Student: What is the target?

Tutor: An AraC family transcriptional regulator from Aeromonas, possibly just one domain of it. The site is a largely helical surface, and the binder is a nanobody.

Student: Here is the target: MQGYILKNLSKKISIDELAAFVDLNPSYATTLFRKEVGLSPVEFIVSKRIEYVKFLLVTTNKPILDIAMDAGFGSSSRFYDAFTAAVNLTPVAYRKKHSKHHM

And the starting nanobody, numbered sequentially: QVQLAETGGGLVQPGGARTLSCAASESLDLLNAVGWYRQAPGKPRELVAEILVSGKINYGDSLKGRFTISRDNAANTVNLQMNNLAPEDTALYYCNAEQLSIFSSEDYWGQGTQVTVSS

The two are predicted to dock like this:
């Protein structure tokens, strides 16, 4: 399952295919995935979204909520919760810390 | 597709209590968020309570600690215990779940269950 997710993410496979795969054997697949990866499938997807958000925060001037939407977050409050839990900074603080605005 | 079925609504007297239950067609462990919203006549839908996949619980601002959300993984339900109900709590209560795709998310809603607090 981990190899499928990583391989197919790089080939732009839809998460609907991943969700359908997990849905066939949800409890077993979740347990096996957590053993192999250390995260549930949902937590893994969220972690990858946060990595993508961090990248866009540093490399663009896009509004933070536009970045969250581009990364697939459907709720601003859930985005801020997920980002703060993962990064221990607000998205604004993270961008400010890592941006080179004097150049 | 996630199907959500609410139960437990009805008429209740002021100061009373009620438990709402939401059964999900998808394992709760595969949902990013599950929770309850409500909509009173003439008002926008508002968050009552939600549980994120991380285990974090968020409550709506106006509930004054009267409501408690919990999940029952064995029954695959998310439950809302409502205490000290007042006429202002009269609303259609909706179960909500968020299911993720890699770069998008989808919200699913139940049909809603009416809670009416007599004045």
């Amino acid at each position: 399952m981990q190899g499928y997710i990583l391989k197919n993410l790089s080939k732009k496979i839809s998460i609907d295919e991943l969700a359908a795969f997990v849905d066939l054997n949800p409890s077993y697949a979740t347990t096996l995935f957590r053993k192999e990866v250390g995260l549930s499938p949902v937590e893994f997807i969220v972690s990858k979204r946060i990595e993508y958000v961090k990248f866009l925060l540093v490399t663009t001037n896009k509004p933070i909520l536009d970045i969250a939407m581009d990364a697939g977050f459907g709720s601003s409050s859930r985005f801020y919760d997920a980002f703060t839990a993962a990064v221990n900074l607000t998205p604004v603080a993270y961008r400010k810390k890592h941006s080179k605005h004097h150049m | 597709q996630v199907q959500l079925a609410e139960t437990g609504g009805g008429l209740v007297q002021p100061g009373g209590a009620r438990t709402l239950s939401c059964a999900a067609s998808e394992s709760l462990d595969l949902l990013n968020a599950v929770g309850w919203y409500r909509q009173a006549p003439g008002k926008p839908r508002e968050l009552v309570a939600e549980i994120l996949v991380s285990g974090k619980i968020n409550y709506g601002d106006s509930l004054k600690g009267r409501f408690t959300i919990s999940r029952d993984n064995a029954a695959n339900t998310v439950n809302l215990q409502m205490n000290n109900l007042a006429p202002e709590d009269t609303a259609l209560y909706y179960c909500n779940a968020e299911q993720l795709s890699i770069f998008s998310s989808e919200d699913y809603w139940g049909q809603g269950t009416q809670v009416t607090v007599s004045s």

Where do they meet?

Tutor: The binder's CDR3 backbone hydrogen-bonds to target R49, while its E50, E98 and D107 form salt bridges with target R78. All structures and binding effects here are computed, not measured. Each design is compared with the reference, the best so far. Mutated residues are the binder's, and their contact partners are the target's.

Student: In CDR1, L30 grazes P26, T30 and V42, and L31 grazes V42. In CDR3, the S104 backbone bonds to R49. In which direction do L30M, L31D and S104T push binding?

Tutor: Downward, the predictions say. No reliable pose emerges, so the cause is unclear.

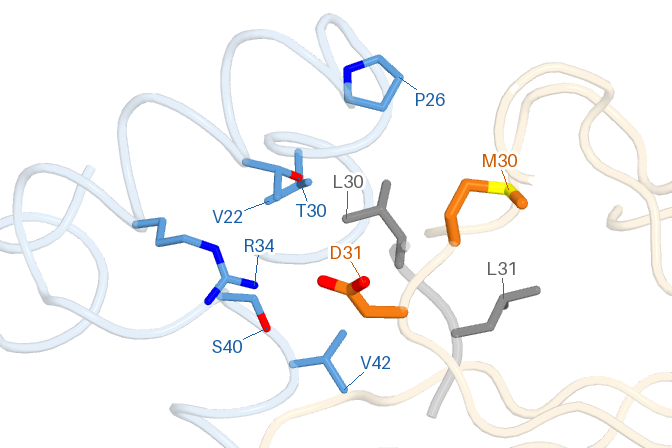
L30M and L31D overlaid on the reference pose near P26, T30 and V42, with old side chains gray, new ones orange and target residues blue. Here and below, any dashes link polar atoms that lie close in one sampled model; the text counts only contacts that most of the models share.

Student: Would L31R and S104R, replacing that same V42 graze and R49 partner, make the binder better?

Tutor: Probably not; it looks worse, with no dependable pose. Extra positive charge near R49 might be unwelcome, but that is a guess.

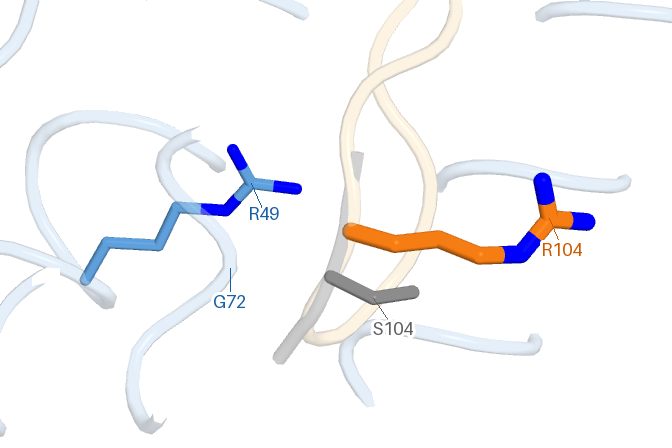
S104R beside target R49 and G72.

Student: In CDR1, D29 brushes V42 and N32 packs against it. Assume D29E and N32F are introduced. Is binding predicted to drop?

Tutor: No, it's predicted to rise sharply, and this becomes the reference. E29 lightly touches T30, R34, S40 and V42, while F32 packs against V46, R78 and A82. The ring plausibly covers nonpolar surface better than a small amide, though either mutation could contribute.

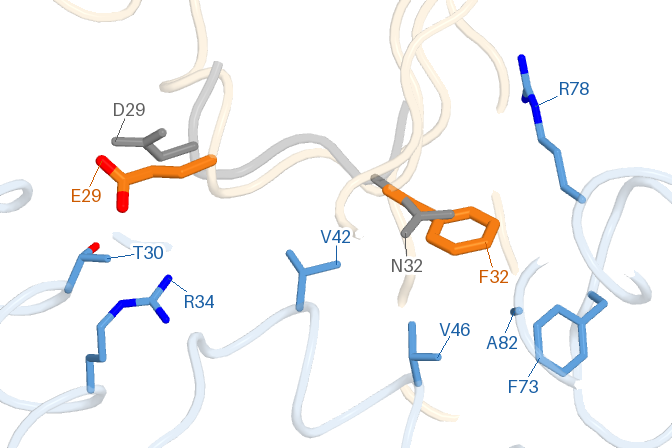
N32F and D29E near target T30, V42, V46 and R78.

Student: In CDR3, L100 rests on I45 and R49. I102 contacts L9 and I13, its backbone bonding to R49. Is binding preserved with L100Y and I102L?

Tutor: Preserved and improved, by prediction, so both carry forward. Y100 adds V46, and L102 lies against I45 and K48, keeping the backbone bond. Binder F103 gains Y52 and A71, although A33 and L52 stop packing against R78. The loop seems to fit the helix better.

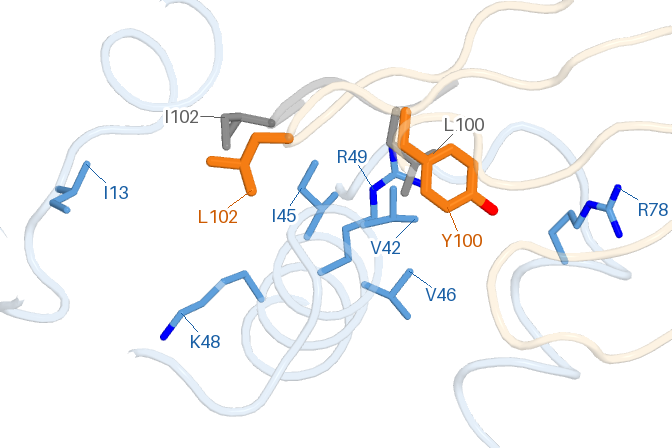
I102L and L100Y near target I45, V46, K48 and R49.

Student: L52 in CDR2 now only skims R78, and Y100 covers I45, V46 and R49. Could you help me understand how L52P with Y100L affects recognition?

Tutor: Predicted recognition suffers badly. P52 has no steady contact, L100 misses V46, and binder F103 loses Y52 and A71, despite new contacts with F73 and R78. Losing the ring may loosen CDR3, and proline may distort CDR2.

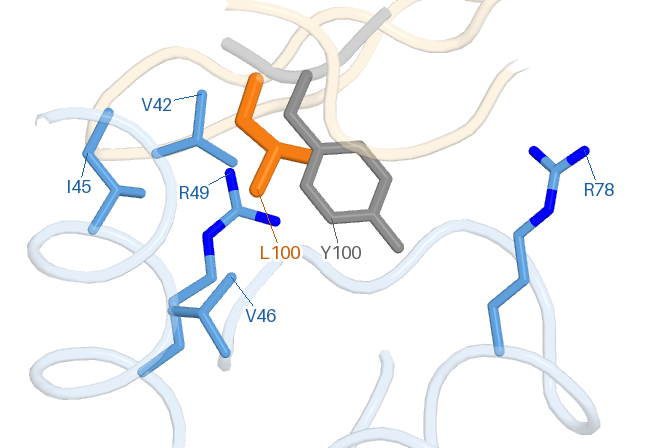
Y100L near target I45, V46 and R49.

Student: L31 grazes V42, and S105 in CDR3 hydrogen-bonds to R49 and the G72 backbone. What's the verdict on L31F with S105D?

Tutor: Unfavorable: much weaker predicted binding, without a reliable pose. Aspartate lacks serine's hydrogen-bond-donating hydroxyl, which may matter, but all three designs changing L31 fare poorly too.

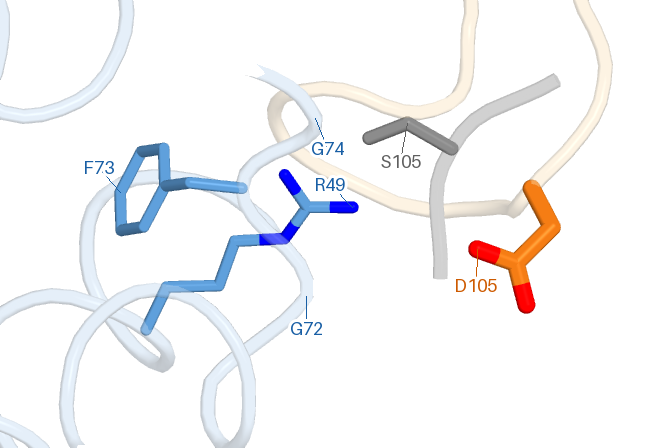
S105D overlaid on the reference pose near target R49 and G72.

Student: E29 rests on T30, and L30 on V22 and P41. Which way do E29P and L30F push binding?

Tutor: Steeply downward in the model. F30 reaches I15, P26, T30 and P41, but P29 only brushes T30 and V42. Proline may bend CDR1 unhelpfully; a wider reach alone doesn't ensure improvement.

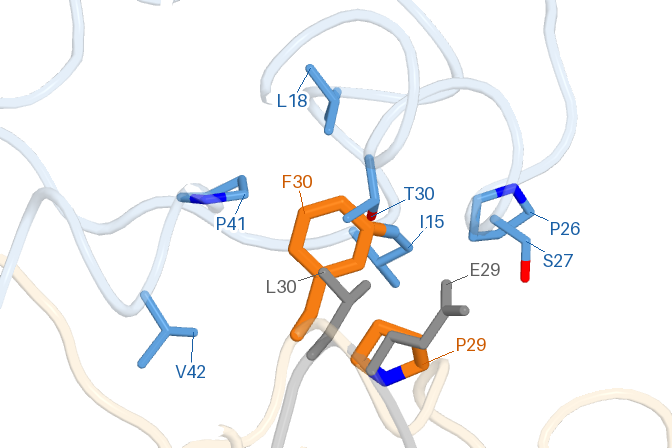
L30F and E29P near target I15, P26, T30 and P41.

Student: Binder S27 in CDR1 touches P26, the S104 backbone bonds to R49, and S105 bonds to R49 and G72. Would S27M, S104K and S105T make the binder better?

Tutor: Probably, yes; this is the new reference. M27 packs against target P26 and S27, and K104 keeps the backbone bond. T105 retains serine's bonds, adds a backbone-to-backbone bond with G72 and packs against G74. Threonine plausibly helps by keeping the hydroxyl while adding a methyl, though the credit can't be divided.

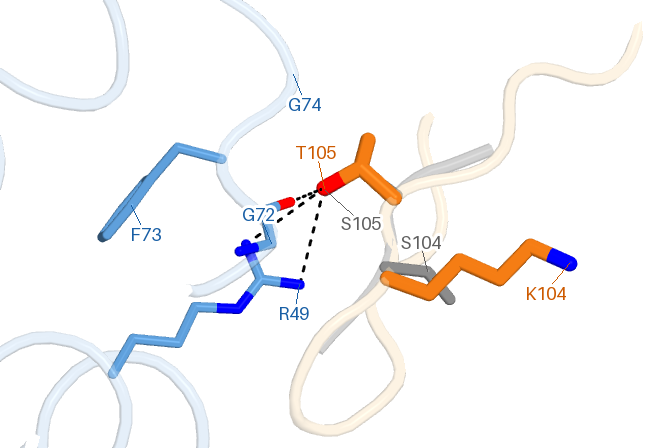
S105T and S104K near target R49, G72 and G74.

Student: L30 contacts P41, Y100 covers I45, V46 and R49, and L102 touches I45 and K48 while bonding to R49. With L30I, Y100L and L102Y, is binding predicted to drop?

Tutor: Yes, heavily. No trustworthy pose remains to explain it, though swapping the ring from 100 to 102 may spoil the fit.

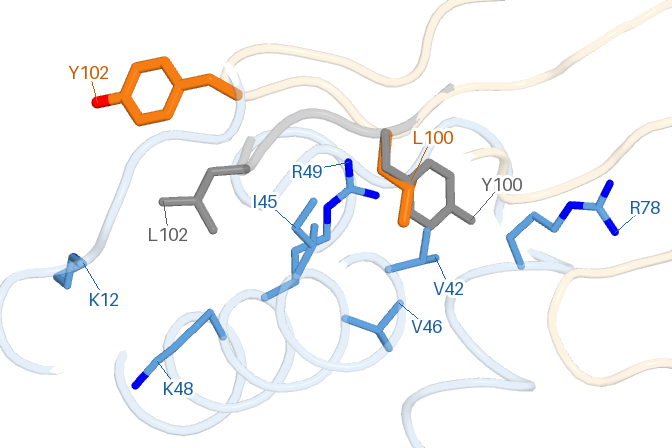
L102Y and Y100L overlaid on the reference pose near target I45, K48 and R49.

Student: A33 in CDR1 skims R78, and F103 in CDR3 lies against R49, Y52 and A71. Is binding preserved with A33Y and F103W?

Tutor: No, it's predicted to be greatly reduced, and the pose is uncertain. Both side chains grow, so crowding is possible.

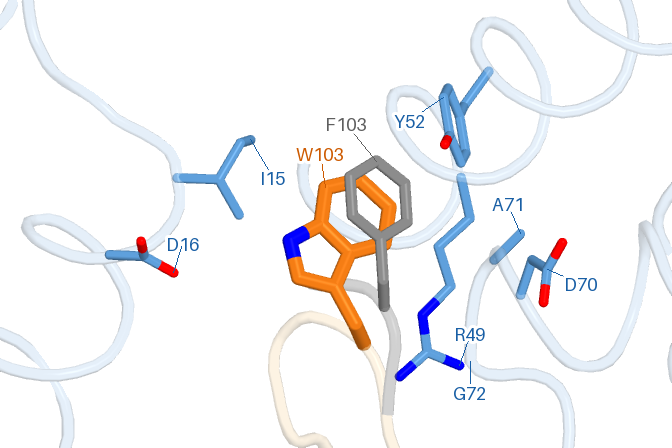
F103W near target R49, Y52 and A71.

Student: N58 in CDR2 grazes R78, while Y100 and L102 share I45 and R49. How do N58G, Y100L and L102F affect recognition?

Tutor: It suffers greatly in the prediction. G58 has no stable contact, L100 trades V46 for V42, and F102 merely keeps leucine's partners. Binder F32 picks up V46. Losing tyrosine is again a suspect, but never the only change.

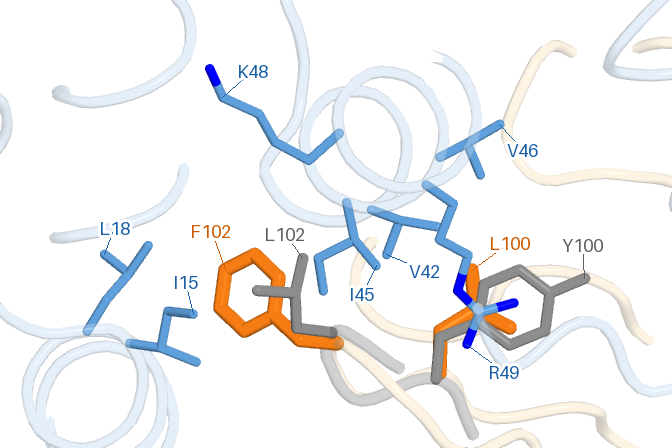
L102F and Y100L near target V42, I45, K48 and R49.

Student: E29 touches T30, F32 packs against V42 and R78, and E50 in CDR2 salt-bridges R78. What's the verdict on E29F, F32W and E50L?

Tutor: Unfavorable: far weaker computed binding and no credible pose. Leucine cannot form that salt bridge, and the larger rings may not fit.

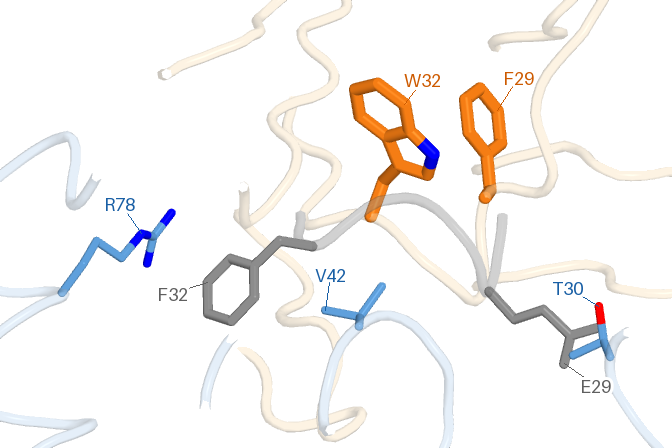
F32W and E29F overlaid on the reference pose near target T30, V42 and R78.

Student: E29 touches T30, the S101 and L102 backbones bond to R49, and L102 also meets I45 and K48. Where do E29Y, S101D and L102I push binding?

Tutor: Far downward, by prediction, with no settled pose to show why. Adding an acid near R49 doesn't guarantee a gain.

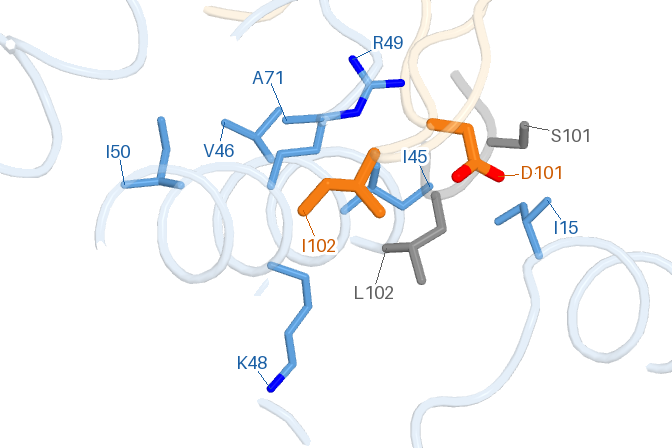
L102I and S101D overlaid on the reference pose near target I45, K48 and R49.

Student: Y100 covers I45, V46 and R49, and T105 bonds to R49 and G72 and touches G74. Would Y100V and T105S make the binder better?

Tutor: Probably not; it looks worse. V100 misses V46, though binder F32 picks it up. S105 keeps the hydrogen bonds but loses G74, and binder L102 leaves K48. Smaller side chains probably pack less snugly.

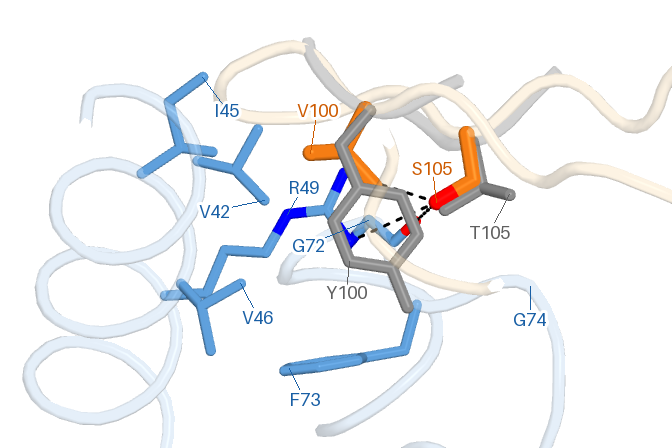
T105S and Y100V near target V46, R49, G72 and G74.

Student: L52 skims R78, and the K104 backbone bonds to R49. Given L52F and K104R, is binding predicted to drop?

Tutor: Yes, it is. F52 packs against R78 and R104 keeps the bond, so the contacts don't explain it. Since lysine is accommodated at 104, positive charge alone is an unlikely cause.

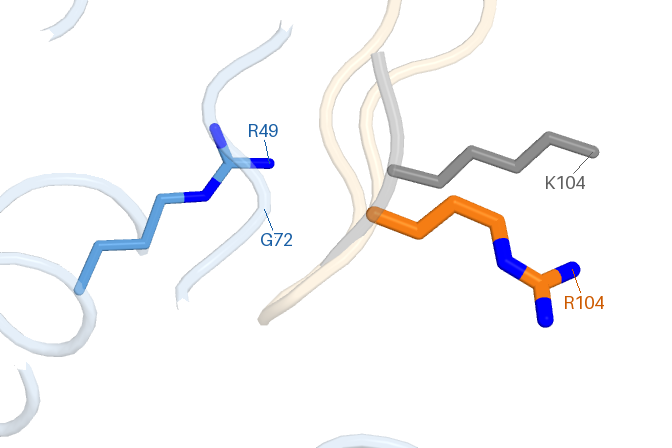
K104R beside target R49 and G72.

Student: The S101 backbone bonds to R49, and T105 engages R49, G72 and G74. Is binding preserved with S101Y and T105Q?

Tutor: No, predicted binding falls steeply, leaving no reliable pose. These positions may need small side chains to keep the backbone close.

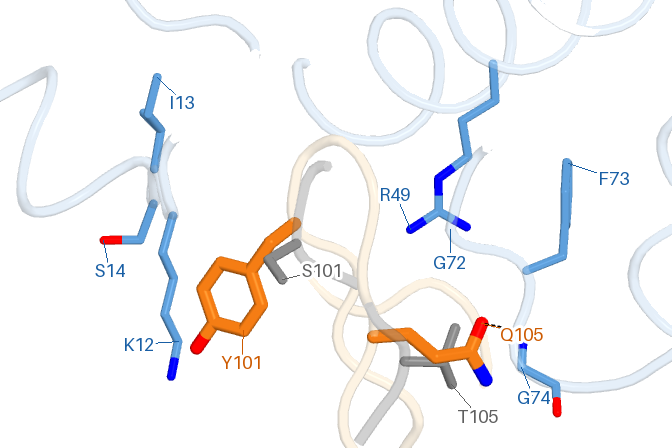
S101Y and T105Q near target R49, G72 and G74.

Student: Which design is best overall?

Tutor: The one carrying S27M, D29E, N32F, L100Y, I102L, S104K and S105T: QVQLAETGGGLVQPGGARTLSCAASEMLELLFAVGWYRQAPGKPRELVAEILVSGKINYGDSLKGRFTISRDNAANTVNLQMNNLAPEDTALYYCNAEQYSLFKTEDYWGQGTQVTVSS

Its predicted binding is far better than the start's, with moderate confidence in the interface.

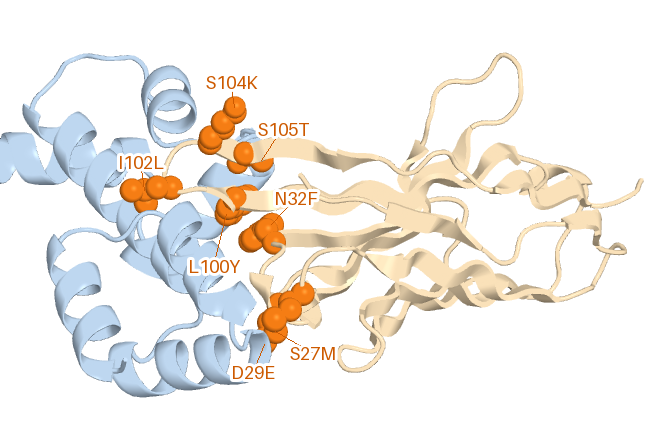
The final complex, target pale blue and binder pale orange, with side chains that differ from the start as orange spheres.

Student: So what does this target want?

Tutor: The predictions favor a CDR3 that holds target R49 through the backbone at 101, 102 and 104, with tyrosine at 100 over I45 and V46, leucine at 102 against I45 and K48, phenylalanine at 103 against Y52 and A71, and threonine at 105 beside G72 and G74. Target R78 suits acids at binder 50 and 98, plus phenylalanine at 32, which also covers V42. Binder M27, E29 and L30 extend the contact to P26, T30 and P41.

They disfavor designs that shrink Y100, replace L31, put proline at 29 or 52, use arginine at 104, or add bulk at 32, 33, 101 to 103 or 105. Every mutation comes with others, so these preferences remain inferences.